# Swaps in an antibody Fv against a methylated-DNA-[protein]-cysteine S-methyltransferase DNA binding domain-containing protein

The target, from Gammaproteobacteria: MTDRTVFYQTLAGIPQGYYTSYGRLADLCGVHVRQVQAWLRTLPRDTELPWFRIINSQRKITEHPGAPRQYQRLAEEGLIPDDRGRFPLDRYWPTSAPAGQNIKETQVRS

The starting Fv, numbered sequentially along each chain: VH: QVQLVQSGAEVKKPGSSVKVSCKASGYTFTFSFMNWVRQAPGQGLEWMGRVLPEIGMADYAEKFKKRVTITADKSTSTAYMELSSLRSEDTAVYYCARFSWSASGRDYWGQGTLVTVSS VL: EIVLTQSPDFQSVTPKEKVTITCSANSAIYVMYWYQQKPDQSPKLWVHGTSNLASGVPSRFSGSGSGTDFTLTINSLEAEDAATYYCHHRYGITSTFGGGTKVEIK

The predicted pose of the binder on its target:
Amino acid sequence: MTDRTVFYQTLAGIPQGYYTSYGRLADLCGVHVRQVQAWLRTLPRDTELPWFRIINSQRKITEHPGAPRQYQRLAEEGLIPDDRGRFPLDRYWPTSAPAGQNIKETQVRS
Amino acid sequence: QVQLVQSGAEVKKPGSSVKVSCKASGYTFTFSFMNWVRQAPGQGLEWMGRVLPEIGMADYAEKFKKRVTITADKSTSTAYMELSSLRSEDTAVYYCARFSWSASGRDYWGQGTLVTVSS
Amino acid sequence: EIVLTQSPDFQSVTPKEKVTITCSANSAIYVMYWYQQKPDQSPKLWVHGTSNLASGVPSRFSGSGSGTDFTLTINSLEAEDAATYYCHHRYGITSTFGGGTKVEIK
């Protein structure tokens, strides 16, 4: 199993109406954030992988040429940023710590 | 420009298997899910599963999970759906489909493959 | 696991009258898709992103809803609108269709 396979699986698994950050995706995949960014850049324009569900750790869209499309795609899924450009915290995936196994909830600052 | 061309109709006996092919063209096959949907005569649409060809990752509806295998061959841009232990209620038209979430994109569906299961 | 329940299963409607089709999810979702299917044809994407009409879809169609309840409306039924309509939830690990609503001209 390659790190790139884990990346595709994780990216494909982000539910509609949710988003995550480059850093959280990197943590889930066990790679550096630069690797996630590099892999996202290799996706073809017609990909059905949900690249648009990845935003920065401040829960904002990073300025880039595709940002207008990214805003539109997220809006079509009911994700509207506030007046400071932040997306809703309750849609930041994965949501909430797994039930029952770990009592330490501090990792949910994600 | 996008085309999904499926293999021809099949007649099968109960207990056998069927493998339907779907040849794709006009888009980047390896980075788009290929979905399989069936429709029994006079019935609604049932999603069976999907495959991501780049890595061979497949996801299945719970109803079909034990009997369906969905695969892809990147070198021929062809997806396959194999349904085993066929019963008469598996008689249906089987579609491959590329779903799009883009506002400018469109879904593309194969022409459908009729599979008839009878004694 | 999302289950979609469409209502009604069948409508026979006088031309020019309003058609309303509902789709209820067993838990909250954020976006719905709708398909039109005519006999012996593959389904066609009709509404995406809950309320956006696919290319070529007449403006008499509209989609709406949020949470668990979504609606497809035809504000003045035309003969060519006689078809079966399906709601569809997708993206994530799995996908599902509603049971369908057949619309006929009375």

All structures and outcomes here were predicted rather than measured, so real binding may differ.

## Heavy F31→W and F33→W

This pair of tryptophans was disfavored by the calculation relative to the starting design. Heavy F31 had nestled against target Y8, L43 and P44, and heavy F33 against target A12 and L49. The larger rings may have crowded these sites, but the variant could not be placed reliably on the target.

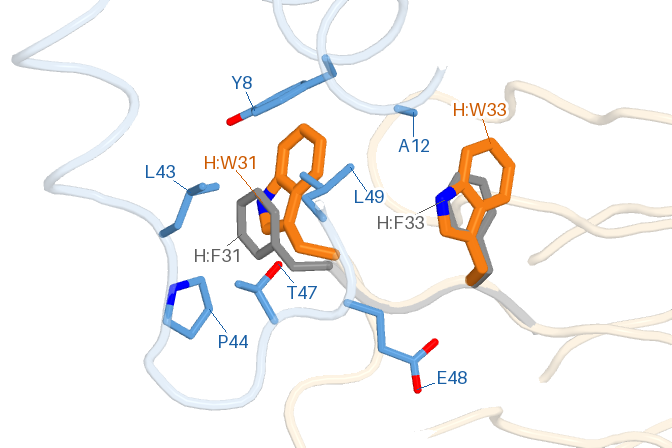
Heavy F31→W and F33→W overlaid on the earlier pose near target Y8, A12, L43 and L49, with old side chains gray, new ones orange and target residues blue. Here and below, any dashes link polar atoms that lie close in one sampled model; only those that persist from model to model count as bonds in the text.

## Heavy S32→T, light R90→L and G92→R

The modelled interaction got weaker with these swaps. Heavy S32 had rested against target E48, the light R90 backbone had hydrogen-bonded to target Q16, and light G92 had grazed target A12, I14 and P15. Arginine may have needed more room than the glycine site offered, although its new contacts were uncertain.

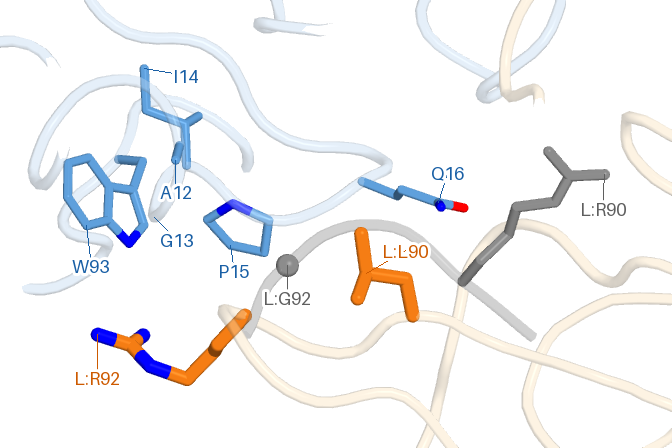
Light G92→R and R90→L beside target A12, I14, P15 and Q16.

## Heavy I55→V, W101→S and G105→T

The calculation again favored the starting design. There, heavy I55 lay against target T5 and Y8, heavy W101 covered target E48, L49, P50, F52 and R73, and heavy G105 made no lasting contact. Valine and serine offer less nonpolar surface, a plausible cost, but no dependable pose emerged to confirm it.

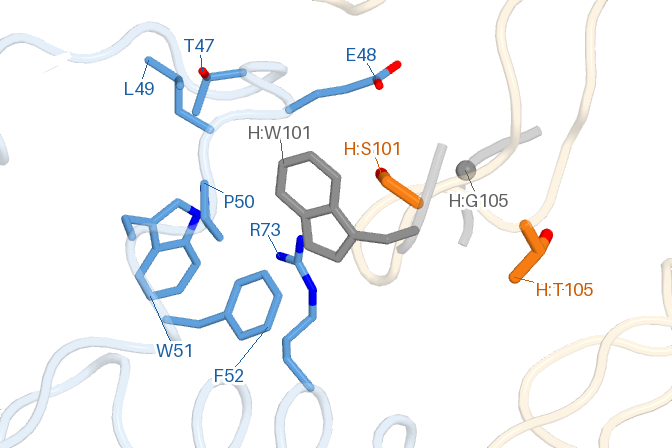
Heavy W101→S and G105→T with target E48, P50, F52 and R73.

## Heavy Y27→P and F99→H, light R90→N

This variant was disfavored by the calculation too. Heavy Y27 and F99 had only brushed target D46 and E48, respectively, and light R90 had bonded to target Q16 through its backbone. With the new arrangement uncertain, these contacts did not explain the result.

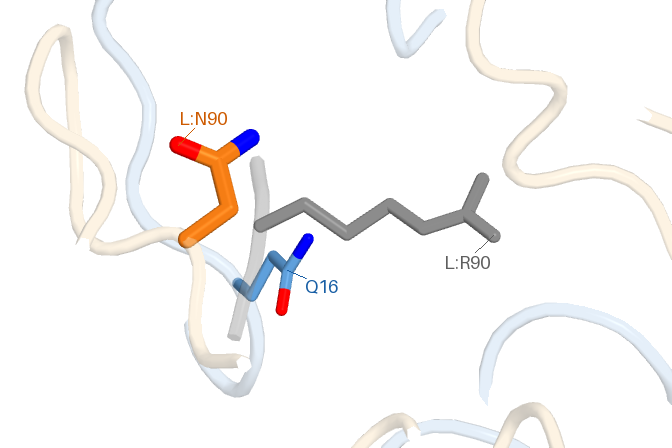
Light R90→N next to target Q16.

## Heavy T28→F, light Y30→E and N52→R

Together, these swaps weakened the modelled interaction. Heavy T28 had touched target P44 and hydrogen-bonded to D46, light Y30 had leaned on target G17, Y18 and R91, and light N52 had skimmed target E76. Phenylalanine lacks threonine's hydroxyl, so a bond to the aspartate may have been lost, though the variant's position was unresolved.

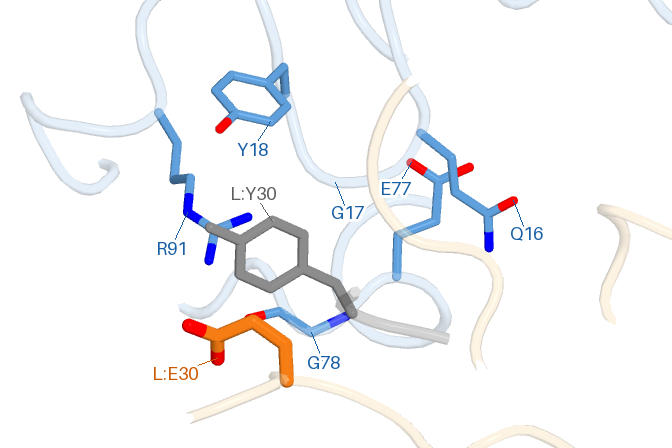
Light Y30→E among target G17, Y18 and R91.

## Heavy E54→Q, light V31→T

The calculation disfavored this pair. Heavy E54 had contacted target Y8, and light V31 target Q16. Both swaps roughly preserved size while changing charge or polarity, but without a trustworthy pose the cause remained open.

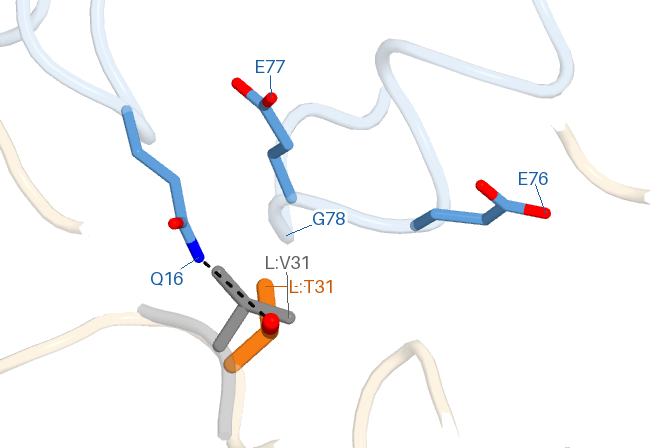
Light V31→T with target Q16, E76 and E77.

## Heavy S32→I and S102→Q, light Y30→Q

A weaker modelled interaction left the starting sequence as the best design so far. Heavy S32 had sat against target E48, where isoleucine might suit the charged neighbor poorly, and heavy S102 had grazed target R73. Light Q30 also lacked the ring that had met target G17, Y18 and R91. The new contacts could not be assigned.

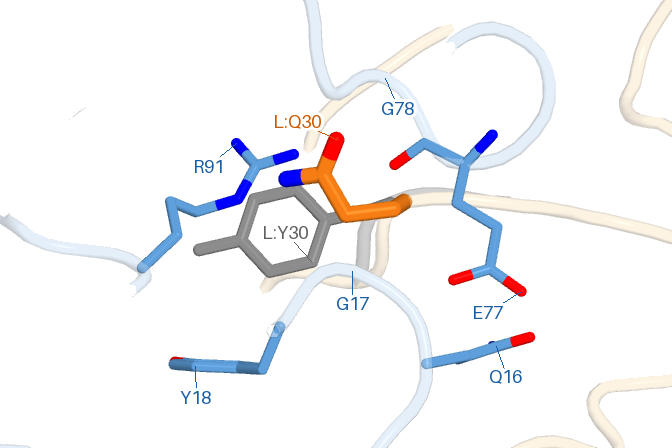
Light Y30→Q overlaid on the earlier pose near target G17, Y18 and R91.

## Heavy T30→S and W101→L, light I93→L

This combination was favored by the calculation and became the best design so far. Heavy L101 kept the tryptophan's packing against target E48, P50 and F52 but gave up L49 and R73. Its backbone now hydrogen-bonded to target E48 instead of R73, while heavy F33 lost its backbone bond to target E48.

Light L93 reached target A12 and G13, where isoleucine had made no stable contact, perhaps because leucine branches farther from the backbone. Heavy residue 30 stayed out of steady contact. Either leucine could have improved the fit, but neither was tested alone.

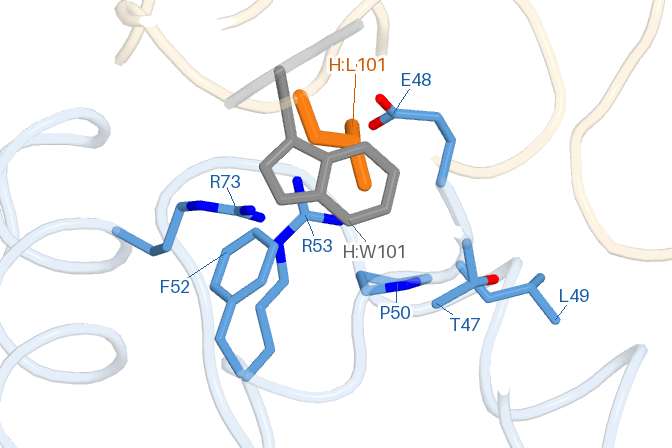
Heavy W101→L beside target E48, P50, F52 and R73.

## Heavy L101→G, light Y30→N and S95→A

Compared with the best design so far, the modelled interaction got much weaker. Glycine removed the heavy-chain leucine that had covered target P50 and F52, and may have loosened CDR-H3. Light Y30 had contacted target G17, Y18 and R91, whereas light S95 had no regular partner. No reliable pose was available to apportion the loss.

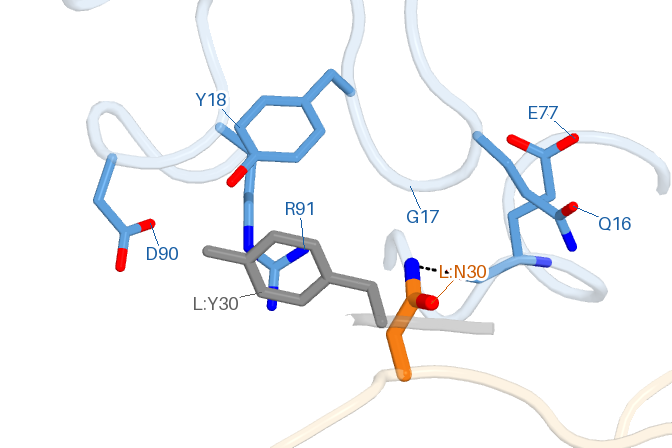
Light Y30→N with target Q16, G17, Y18 and R91.

## Heavy G56→N, light Y91→I

The calculation strongly favored these swaps, and both were carried forward. Light Y91 had rested on target P15; isoleucine instead lay against target Q16 and formed a backbone-to-backbone hydrogen bond with it. The smaller side chain may have let CDR-L3 settle into bonding position. Light L93 lost its contact with target A12, and heavy residue 56 had no steady contact before or after, though an indirect contribution remained possible.

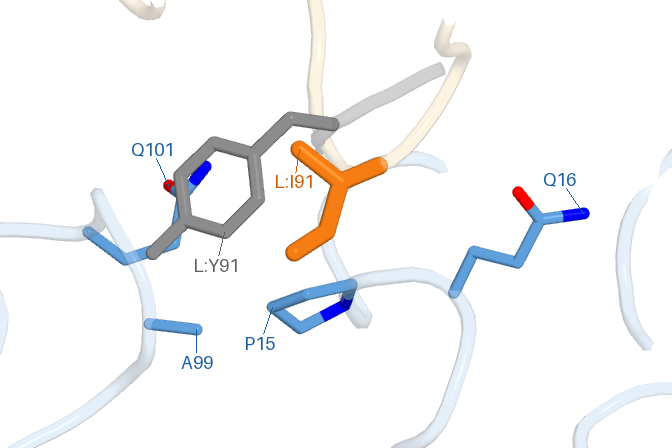
Light Y91→I alongside target P15 and Q16.

## Heavy L101→S, light R90→K

This pair made the modelled interaction far weaker and was dropped. Light R90 had only a glancing contact with target Q16, whereas heavy L101 had packed against target E48, P50 and F52. A small, polar serine would probably cover those rings poorly, although the variant's placement was uncertain.

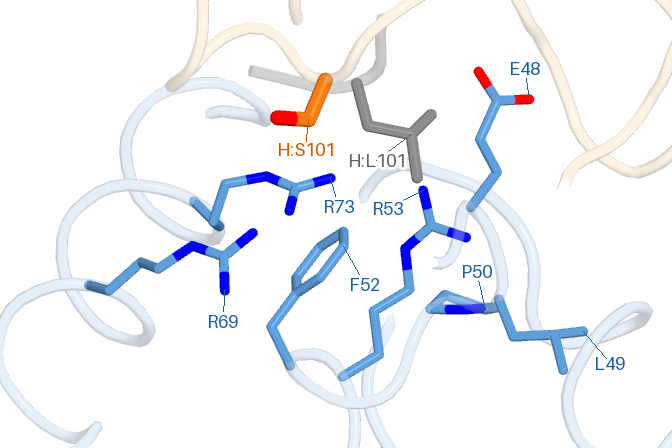
Heavy L101→S near target E48, P50 and F52.

## Heavy F31→Y, light Y30→N and I91→H

The modelled interaction got stronger, making this the best design so far. Heavy Y31 preserved the aromatic packing against target Y8, L43 and P44 and the backbone bonds to T47 and E48, though packing against T47 lapsed. Light N30 still touched target G17, but traded the tyrosine's packing against Y18 and R91 for hydrogen bonds to target R91 and the Q16 backbone. Its amide can both donate and accept such bonds.

Light H91 kept the backbone bond to target Q16 while shifting its packing to P15, and light L93 regained target A12. Light Y30→N had earlier appeared in a strongly disfavored variant, a reminder that a group's outcome need not apply to each swap.

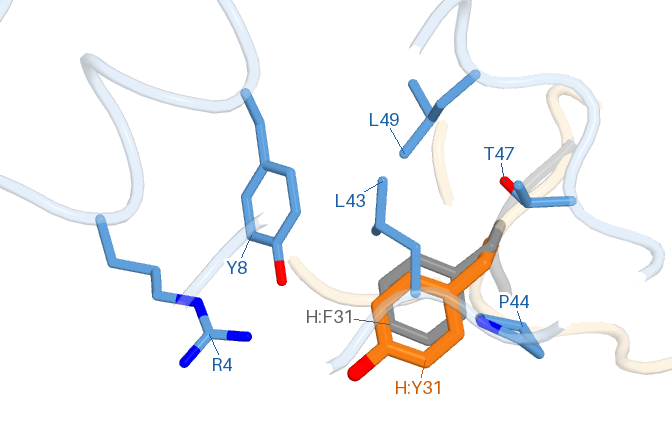
Heavy F31→Y among target Y8, L43, P44 and T47.

## Heavy R50→W and L101→F, light V31→H

These three aromatic swaps were strongly disfavored by the calculation. Heavy R50 had skimmed target A12, heavy L101 had fitted against target P50 and F52, and light V31 against target Q16 and E77. Crowding was conceivable, but no clear pose emerged. Because heavy position 101 had once accommodated tryptophan, size alone was a poor explanation there.

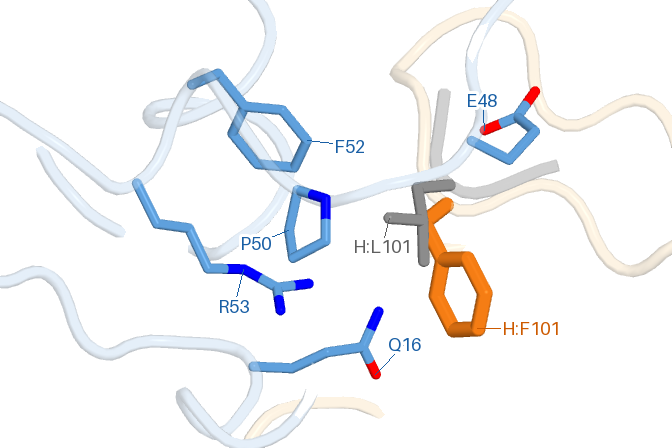
Heavy L101→F overlaid on the earlier pose beside target E48, P50 and F52.

## Heavy Y31→K, light S27→P and G92→Y

Here the modelled interaction became much weaker, and the swaps were discarded. A flexible, charged lysine replaced the ring lying against target Y8, L43 and P44, probably a poor match for that largely nonpolar patch. Light S27 and G92 had no persistent contacts, but replacing them might have reshaped their loops. The complex was too uncertain to distinguish these possibilities.

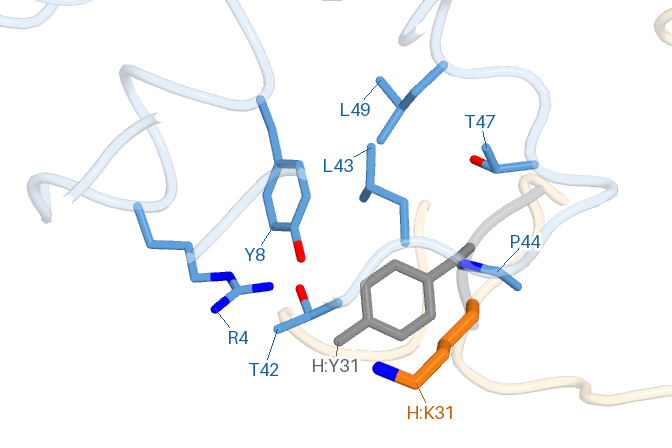
Heavy Y31→K with target Y8, L43 and P44.

## Heavy Y27→R, light H91→N and G92→N

The calculation strongly disfavored this variant. Heavy R27 gained a salt bridge to target D46, which the tyrosine had merely brushed. However, heavy T28 lost its packing against target P44 and its backbone bond to D46, and heavy S32 lost its bond to the target E48 backbone.

Light N91 only grazed target P15 and Q16, forfeiting the histidine's packing and backbone bond, while light N92 picked up faint contacts with target G13 and P15. The losses apparently outweighed the new charge pair.

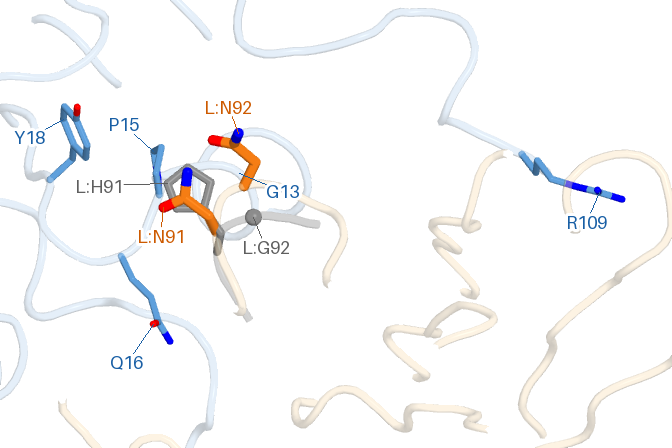
Light H91→N and G92→N beside target G13, P15 and Q16.

## The resulting design

The best design overall carried heavy T30→S, F31→Y, G56→N and W101→L, with light Y30→N, Y91→H and I93→L. Its modelled interaction was far stronger than that of the starting design.

Its sequence: VH: QVQLVQSGAEVKKPGSSVKVSCKASGYTFSYSFMNWVRQAPGQGLEWMGRVLPEINMADYAEKFKKRVTITADKSTSTAYMELSSLRSEDTAVYYCARFSLSASGRDYWGQGTLVTVSS VL: EIVLTQSPDFQSVTPKEKVTITCSANSAINVMYWYQQKPDQSPKLWVHGTSNLASGVPSRFSGSGSGTDFTLTINSLEAEDAATYYCHHRHGLTSTFGGGTKVEIK

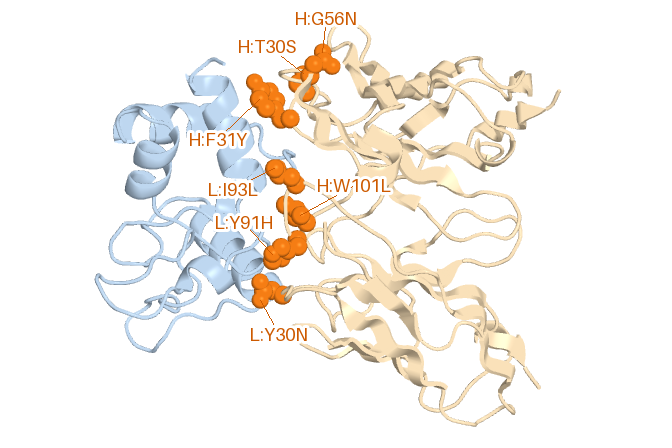
The whole final complex, with the target pale blue, the binder pale orange and side chains that differ from the start as orange spheres.

## What the predictions favored against this target

On the heavy chain, the predictions favored tyrosine or phenylalanine at 31 against target Y8, L43 and P44, and a medium-sized nonpolar leucine at 101 against target P50 and F52. Polar heavy T28, S32 and S100, with positively charged R98, engaged the acidic target D46 and E48. Nonpolar heavy F33, L52, I55 and M57 covered the target helix bearing T5, Y8, Q9 and A12.

On the light chain, the favored contacts centered on target Q16. Light N30 and Y33 supplied hydrogen bonds, V31 supplied packing, and histidine or isoleucine at 91 combined packing with a backbone bond. Light L93 added nonpolar contact with target A12 and G13.

The predictions argued against glycine, serine or phenylalanine at heavy 101, tryptophan or lysine at heavy 31, asparagine at light 91, and the replacements tried for light R90 and G92. Each came with other swaps, so these cautions remained tentative. Overall, the calculation favored fitted nonpolar contacts and preserved hydrogen bonding around target Q16, D46 and E48.